# Mutating a nanobody against a DUF3572 protein

The target is a DUF3572 domain-containing protein from Paracoccaceae.

Target sequence: MAAAGRNSPTDFAEALALKALEFLSRRGDLLNVFLGSTGMSADDLRARLSDPEVLAAAMDFLMLDDRWVVDFATEAGINPEKILAVRRQLPGGDLPHWT

Starting nanobody, numbered sequentially along the chain: QVQLVESGGGLVQPGGSLRLSCAASGFDFRRYMMNWYRQVPGQGLEWVTSIITPSFRLYADSVKGRFTVSRDNPKSTVSLQMNSLKPEDTGVYYCMAQALRRGGPEHWGQGTQVTVSS

Every structure and binding outcome here is computed, not measured.

## Round 1: serine 55 to asparagine, arginine 57 to methionine

Problem: In the binder's CDR2 loop, Ser55 hydrogen-bonds to target Glu22, while Arg57 makes no steady contact. Does the variant gain or lose predicted affinity against the starting design?

Solution: It gains affinity and becomes the reference. Asn55 only brushes target Glu22, Ser25 and Arg26, and Met57 makes no lasting contact. The serine's hydrogen bond seems dispensable, but the contacts don't explain the gain.

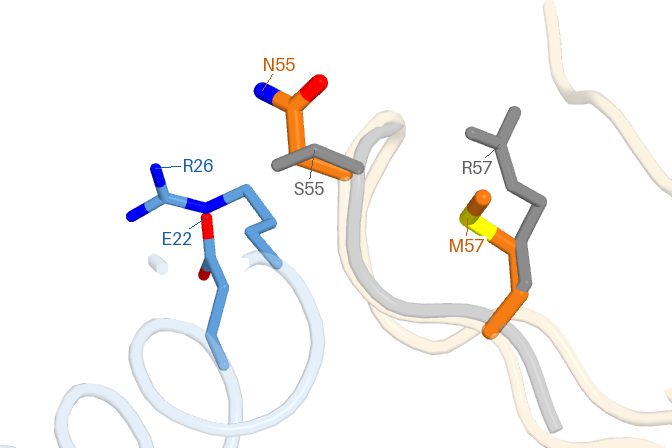
Serine 55 to asparagine and arginine 57 to methionine near target Glu22 and Arg26, with old side chains gray, new ones orange and target residues blue. Only one of the repeated predictions is pictured each time, with dashes for its possible hydrogen bonds; the description keeps to bonds found in a majority of the models.

## Round 2: phenylalanine 56 to tyrosine, leucine 58 to isoleucine, arginine 102 to leucine

Problem: In CDR2, Phe56 rests against target Leu21, Glu22, Ser25 and Leu49, and Leu58 against Leu45 and Arg46. CDR3's Arg102 forms a salt bridge with target Glu14. Do these mutations favor or disfavor predicted binding?

Solution: They strongly disfavor it, leaving no reliable pose. An added hydroxyl, a shifted branch or the lost charge could each be responsible.

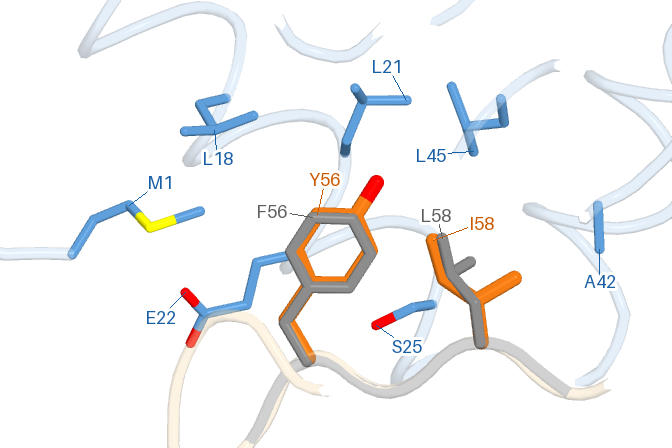
Phenylalanine 56 to tyrosine and leucine 58 to isoleucine, overlaid on the earlier pose near target Leu21, Glu22 and Leu45.

## Round 3: methionine 33 to valine, phenylalanine 56 to lysine

Problem: CDR1's Met33 lies against target Arg46 and Leu49, and Phe56 covers the patch around target Leu21. How does the variant's predicted affinity compare with the reference?

Solution: It falls far short, with no dependable binding position. Valine has less reach than methionine, and lysine probably puts a charge where a flat, nonpolar ring fits better.

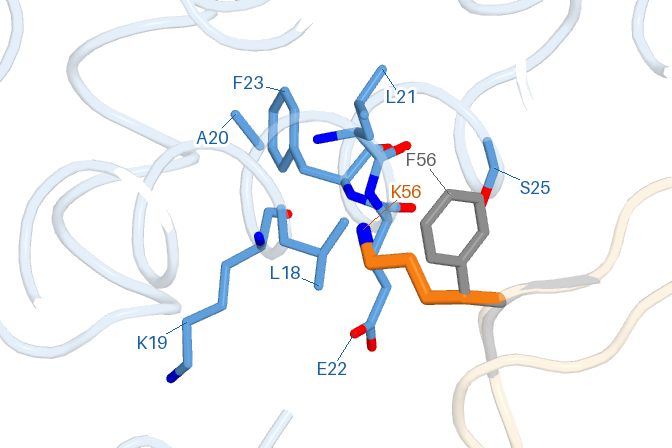
Phenylalanine 56 to lysine, overlaid on the earlier pose near target Leu21, Glu22 and Ser25.

## Round 4: threonine 53 to arginine, leucine 58 to glutamine

Problem: CDR2's Thr53 hydrogen-bonds to target Glu22, and Leu58 leans on target Leu45 and Arg46. Is predicted affinity gained or lost?

Solution: A great deal is lost, and the binder's placement becomes uncertain. Arginine could pair with glutamate but may be too long here, while glutamine brings a polar amide to a greasy contact.

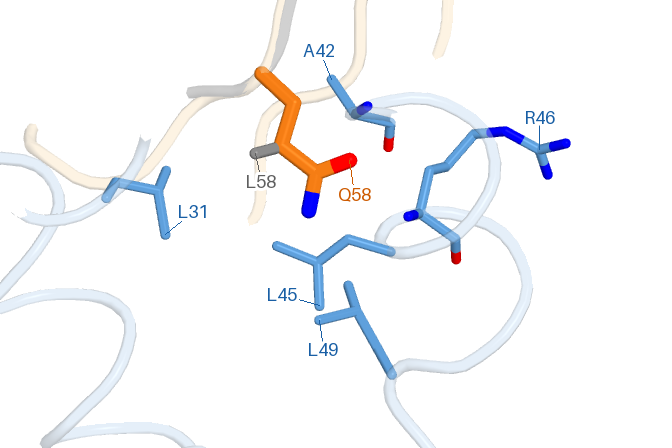
Leucine 58 to glutamine, overlaid on the earlier pose near target Leu45, Arg46 and Leu49.

## Round 5: serine 50 to valine, leucine 100 to phenylalanine

Problem: The binder's Ser50, in CDR2, sits against target Arg46, while CDR3's Leu100 grazes the target's own Ser50. Do larger side chains favor modeled binding?

Solution: These two disfavor it. Val50 still meets target Arg46, Phe100 only skims target Leu18 and Ser50, and binder Met33 loses its packing with Arg46. The extra bulk may disturb existing packing while adding little.

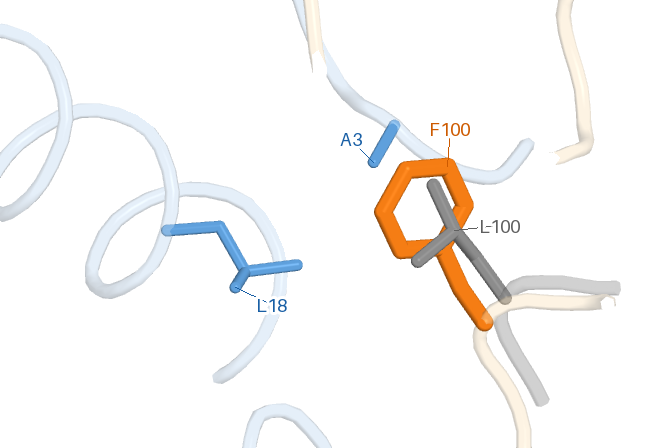
Leucine 100 to phenylalanine, with target Ala3 and Leu18.

## Round 6: leucine 58 to tyrosine, arginine 102 to asparagine

Problem: Leu58 touches target Leu45 and Arg46, and Arg102 pairs with target Glu14. How does this variant measure up in predicted affinity?

Solution: It trails the reference badly and has no trustworthy pose. Tyrosine may be too large for leucine's space, and neutral asparagine cannot form the salt bridge.

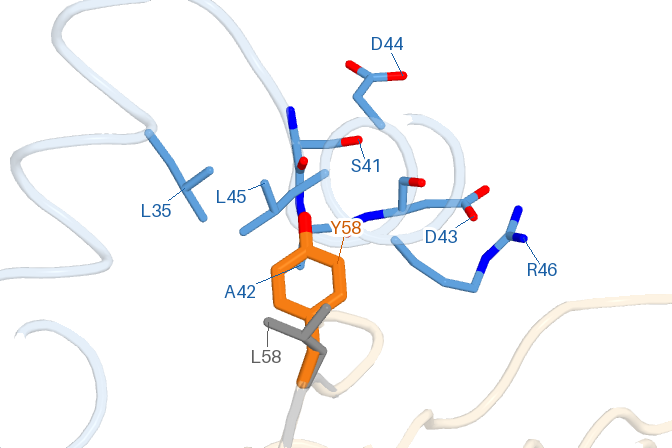
Leucine 58 to tyrosine, overlaid on the earlier pose near target Ala42, Leu45 and Arg46.

## Round 7: arginine 31 to lysine, glutamine 98 to threonine, glycine 104 to alanine

Problem: CDR3's Gln98 lightly touches target Arg46. Neither Arg31 in CDR1 nor Gly104 in CDR3 has a steady contact. Does predicted affinity rise or fall?

Solution: It rises, and all three mutations join the reference. None of the new residues holds a contact with the target, so the cause is unclear. Threonine and alanine might steady CDR3, since both restrict the backbone more than their predecessors.

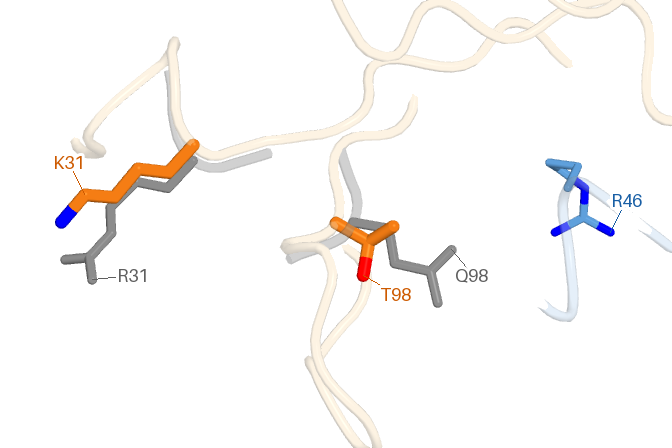
Glutamine 98 to threonine and arginine 31 to lysine, with target Arg46.

## Round 8: phenylalanine 56 to serine, leucine 58 to aspartate

Problem: Phe56 and Leu58 together cover target Leu21, Leu45, Leu49 and their neighbors. Do small polar replacements help or hurt predicted binding?

Solution: They hurt it severely, and no credible pose emerges. Aspartate might attract target Arg46, but that probably cannot repay the loss of so much nonpolar surface.

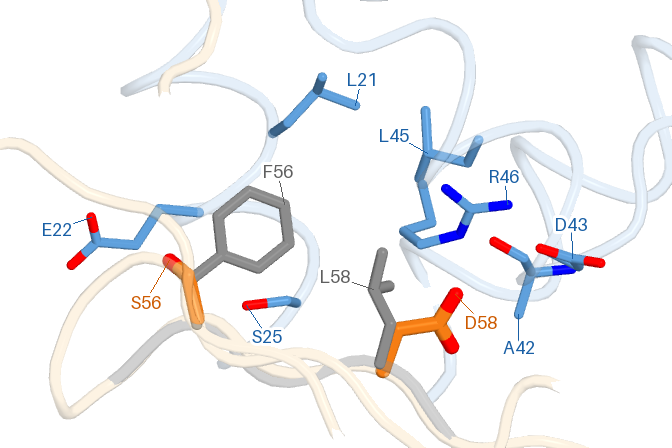
Phenylalanine 56 to serine and leucine 58 to aspartate, overlaid on the earlier pose near target Leu21, Leu45 and Arg46.

## Round 9: leucine 58 to proline

Problem: Only Leu58, the partner of target Leu45 and Arg46, changes. How does predicted affinity compare with the reference?

Solution: It is far lower, with no settled pose, and here one mutation accounts for the loss. Proline lacks leucine's reach and its backbone NH, so it likely removes packing and may distort the local backbone too.

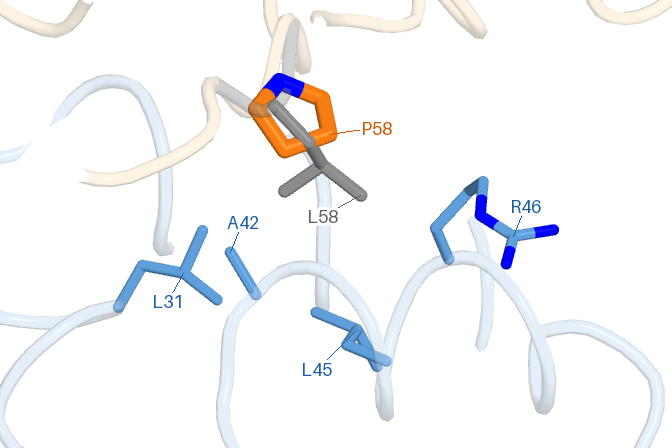
Leucine 58 to proline, overlaid on the earlier pose near target Ala42, Leu45 and Arg46.

## Round 10: phenylalanine 56 to asparagine, leucine 58 to lysine, arginine 102 to isoleucine

Problem: Phe56 and Leu58 cover the target's leucine patch. In the current reference, Arg102 pairs with target Glu14, hydrogen-bonds to the backbone of target Ser50 and rests on Pro52. Does the variant gain or lose predicted affinity?

Solution: It loses heavily and cannot be placed reliably. All three swaps plausibly mismatch their surroundings: two nonpolar contacts turn polar, and a charged one turns nonpolar.

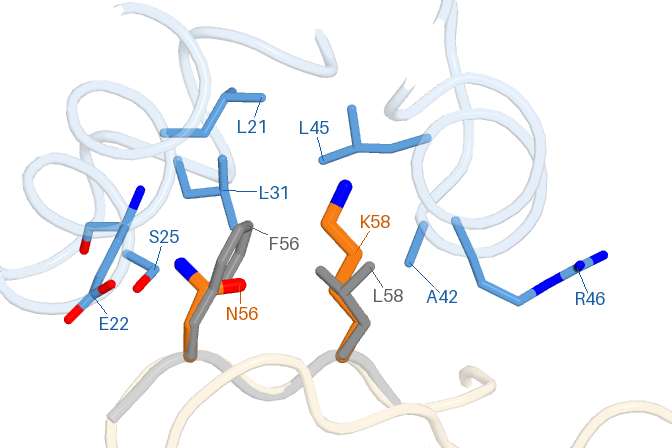
Phenylalanine 56 to asparagine and leucine 58 to lysine, overlaid on the earlier pose near target Leu21, Leu45 and Arg46.

## Round 11: serine 50 to phenylalanine, arginine 101 to glycine

Problem: Binder Ser50 now only grazes target Arg46, and CDR3's Arg101 brushes target Ser50. Are these mutations predicted to favor binding?

Solution: They sharply disfavor it, leaving the pose uncertain. A light contact need not mean spare room: the ring may crowd target Arg46, and glycine may also loosen CDR3.

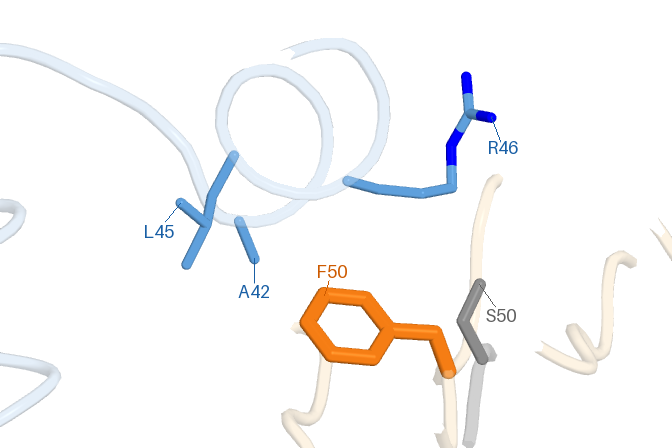
Serine 50 to phenylalanine, with target Ala42, Leu45 and Arg46.

## Round 12: serine 50 to methionine, leucine 58 to methionine, arginine 102 to glutamate

Problem: Binder Ser50 and Leu58 both border target Arg46, while Arg102 reaches target Glu14, Ser50 and Pro52. Where does the variant stand in predicted affinity?

Solution: Far below the reference, without a convincing pose. Glu102 would likely repel target Glu14, and the methionines may fit poorly around Arg46.

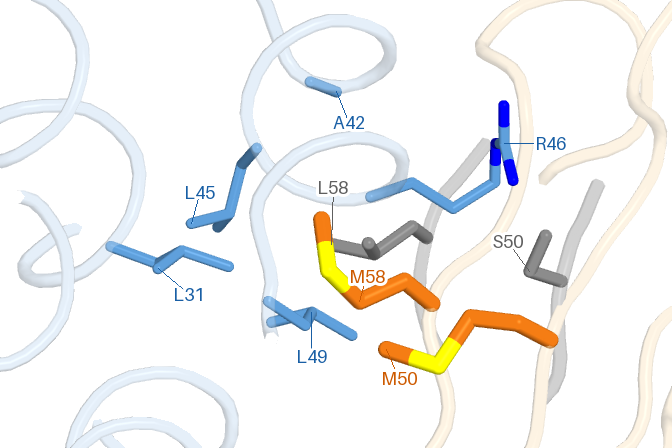
Leucine 58 and serine 50 to methionine, with target Leu45, Arg46 and Leu49.

## Round 13: aspartate 28 to asparagine, alanine 104 to glycine

Problem: Neither CDR1's Asp28 nor CDR3's Ala104 steadily touches the target. Is predicted affinity gained, lost or conserved?

Solution: It drops. The new residues make no steady contact either, but target Leu49 loses its packing with binder Leu100 and gains Met33. This fits the idea that alanine steadies CDR3, although the lost charge at position 28 could also matter.

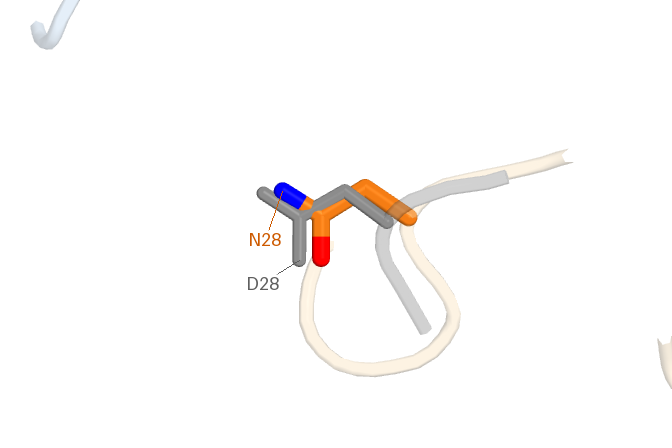
Aspartate 28 to asparagine, with no target residue close enough to draw.

## Round 14: asparagine 35 to serine, phenylalanine 56 to tyrosine

Problem: CDR1's Asn35 just reaches target Arg46, and Phe56 lies on target Leu21, Glu22, Ser25 and Leu49. Do these modest changes favor or disfavor modeled binding?

Solution: They strongly disfavor it, and no reliable pose remains. Tyrosine also appeared in round 2, suggesting its hydroxyl is awkward here, though Ser35 may contribute.

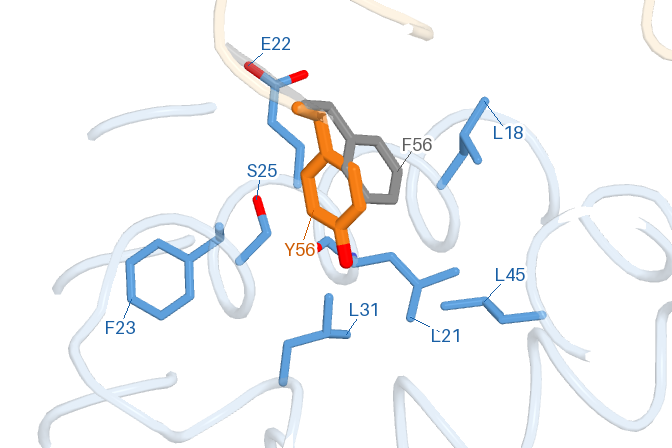
Phenylalanine 56 to tyrosine, overlaid on the earlier pose near target Leu21, Glu22 and Ser25.

## Round 15: phenylalanine 56 to tyrosine, leucine 58 to lysine

Problem: Phe56 sits by target Leu21 and Leu49, and Leu58 by target Leu45 and Arg46. How does the variant compare in predicted affinity?

Solution: It falls well short. The modeled binder takes a different pose, with Tyr56 against target Arg67 and Trp68, and Lys58 against target Trp98 and Thr99. These contacts more likely reflect a poor fit at the original site than a useful alternative.

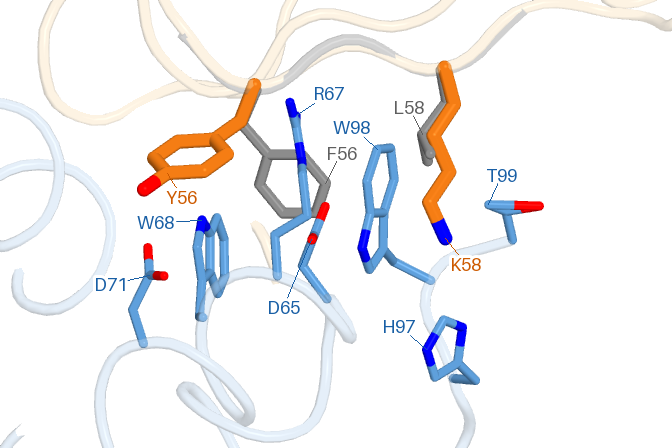
Phenylalanine 56 to tyrosine and leucine 58 to lysine, with the old binder overlaid on the new pose near target Arg67, Trp68, Trp98 and Thr99.

## Round 16: leucine 100 to isoleucine

Problem: In the current reference, CDR3's Leu100 rests against target Leu49. Does its isomer gain or lose predicted affinity?

Solution: It gains, and the variant becomes the reference. Ile100 keeps the contact with target Leu49 and also nestles against target Ser50. Branching nearer the backbone seems to suit this target loop without the bulk of round 5's phenylalanine.

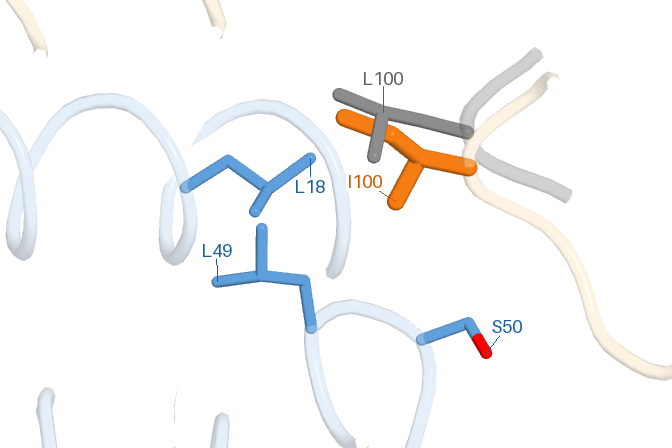
Leucine 100 to isoleucine, with target Leu18, Leu49 and Ser50.

## Round 17: serine 50 to threonine, asparagine 55 to alanine

Problem: Binder Ser50 sits against target Arg46, and Asn55 skims target Glu22, Ser25 and Arg26. Do these mutations favor predicted binding?

Solution: They disfavor it greatly. Thr50 still meets target Arg46 and Ala55 settles against target Arg26, but Met33 loses its packing with Arg46, and Ile100 with target Ser50. Met33 lost the same contact alongside Val50, so a branch at position 50 may crowd it. Ala55 could share the blame.

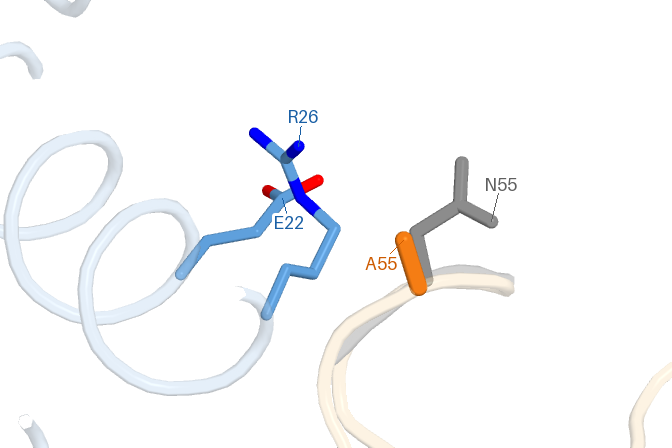
Asparagine 55 to alanine, with target Glu22 and Arg26.

## What this target wants

The best design comes from round 16 and is predicted to bind far better than the start, with a confidently modeled interface. It carries Lys31, Asn55, Met57, Thr98, Ile100 and Ala104.

Final sequence: QVQLVESGGGLVQPGGSLRLSCAASGFDFRKYMMNWYRQVPGQGLEWVTSIITPNFMLYADSVKGRFTVSRDNPKSTVSLQMNSLKPEDTGVYYCMATAIRRGAPEHWGQGTQVTVSS

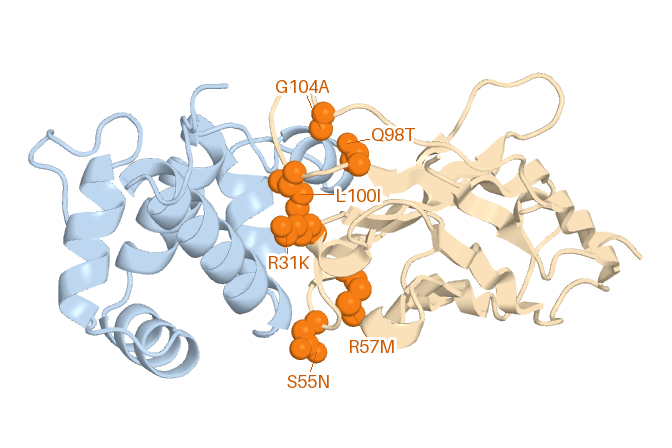
The final complex, with the target pale blue, the binder pale orange and side chains that differ from the start as orange spheres.

The predictions favor nonpolar side chains fitted closely to the target's helices: Phe56 on target Leu21, Glu22 and Ser25, and Leu58 on target Leu45 and Arg46. Every variant altering either fares far worse, though only proline at 58 is tested alone. On the neighboring target loop, binder Ile52 covers Leu49, and isoleucine is preferred to leucine at binder position 100.

Target Arg46 is the hub. The binder's Met33, Ser50 and framework Trp47 surround it, framework Tyr37 hydrogen-bonds to it, and Trp47 also covers target Ala42 and Asp43. Binder Thr53 supplies a hydrogen bond to target Glu22. Arg102 also looks worth keeping, although the final model shows it on target Pro52 without the earlier salt bridge.

The predictions argue against polar or charged groups at binder positions 56 and 58, proline at 58, and probably anything larger than serine at 50. They favor keeping this core intact and making modest changes around its edges.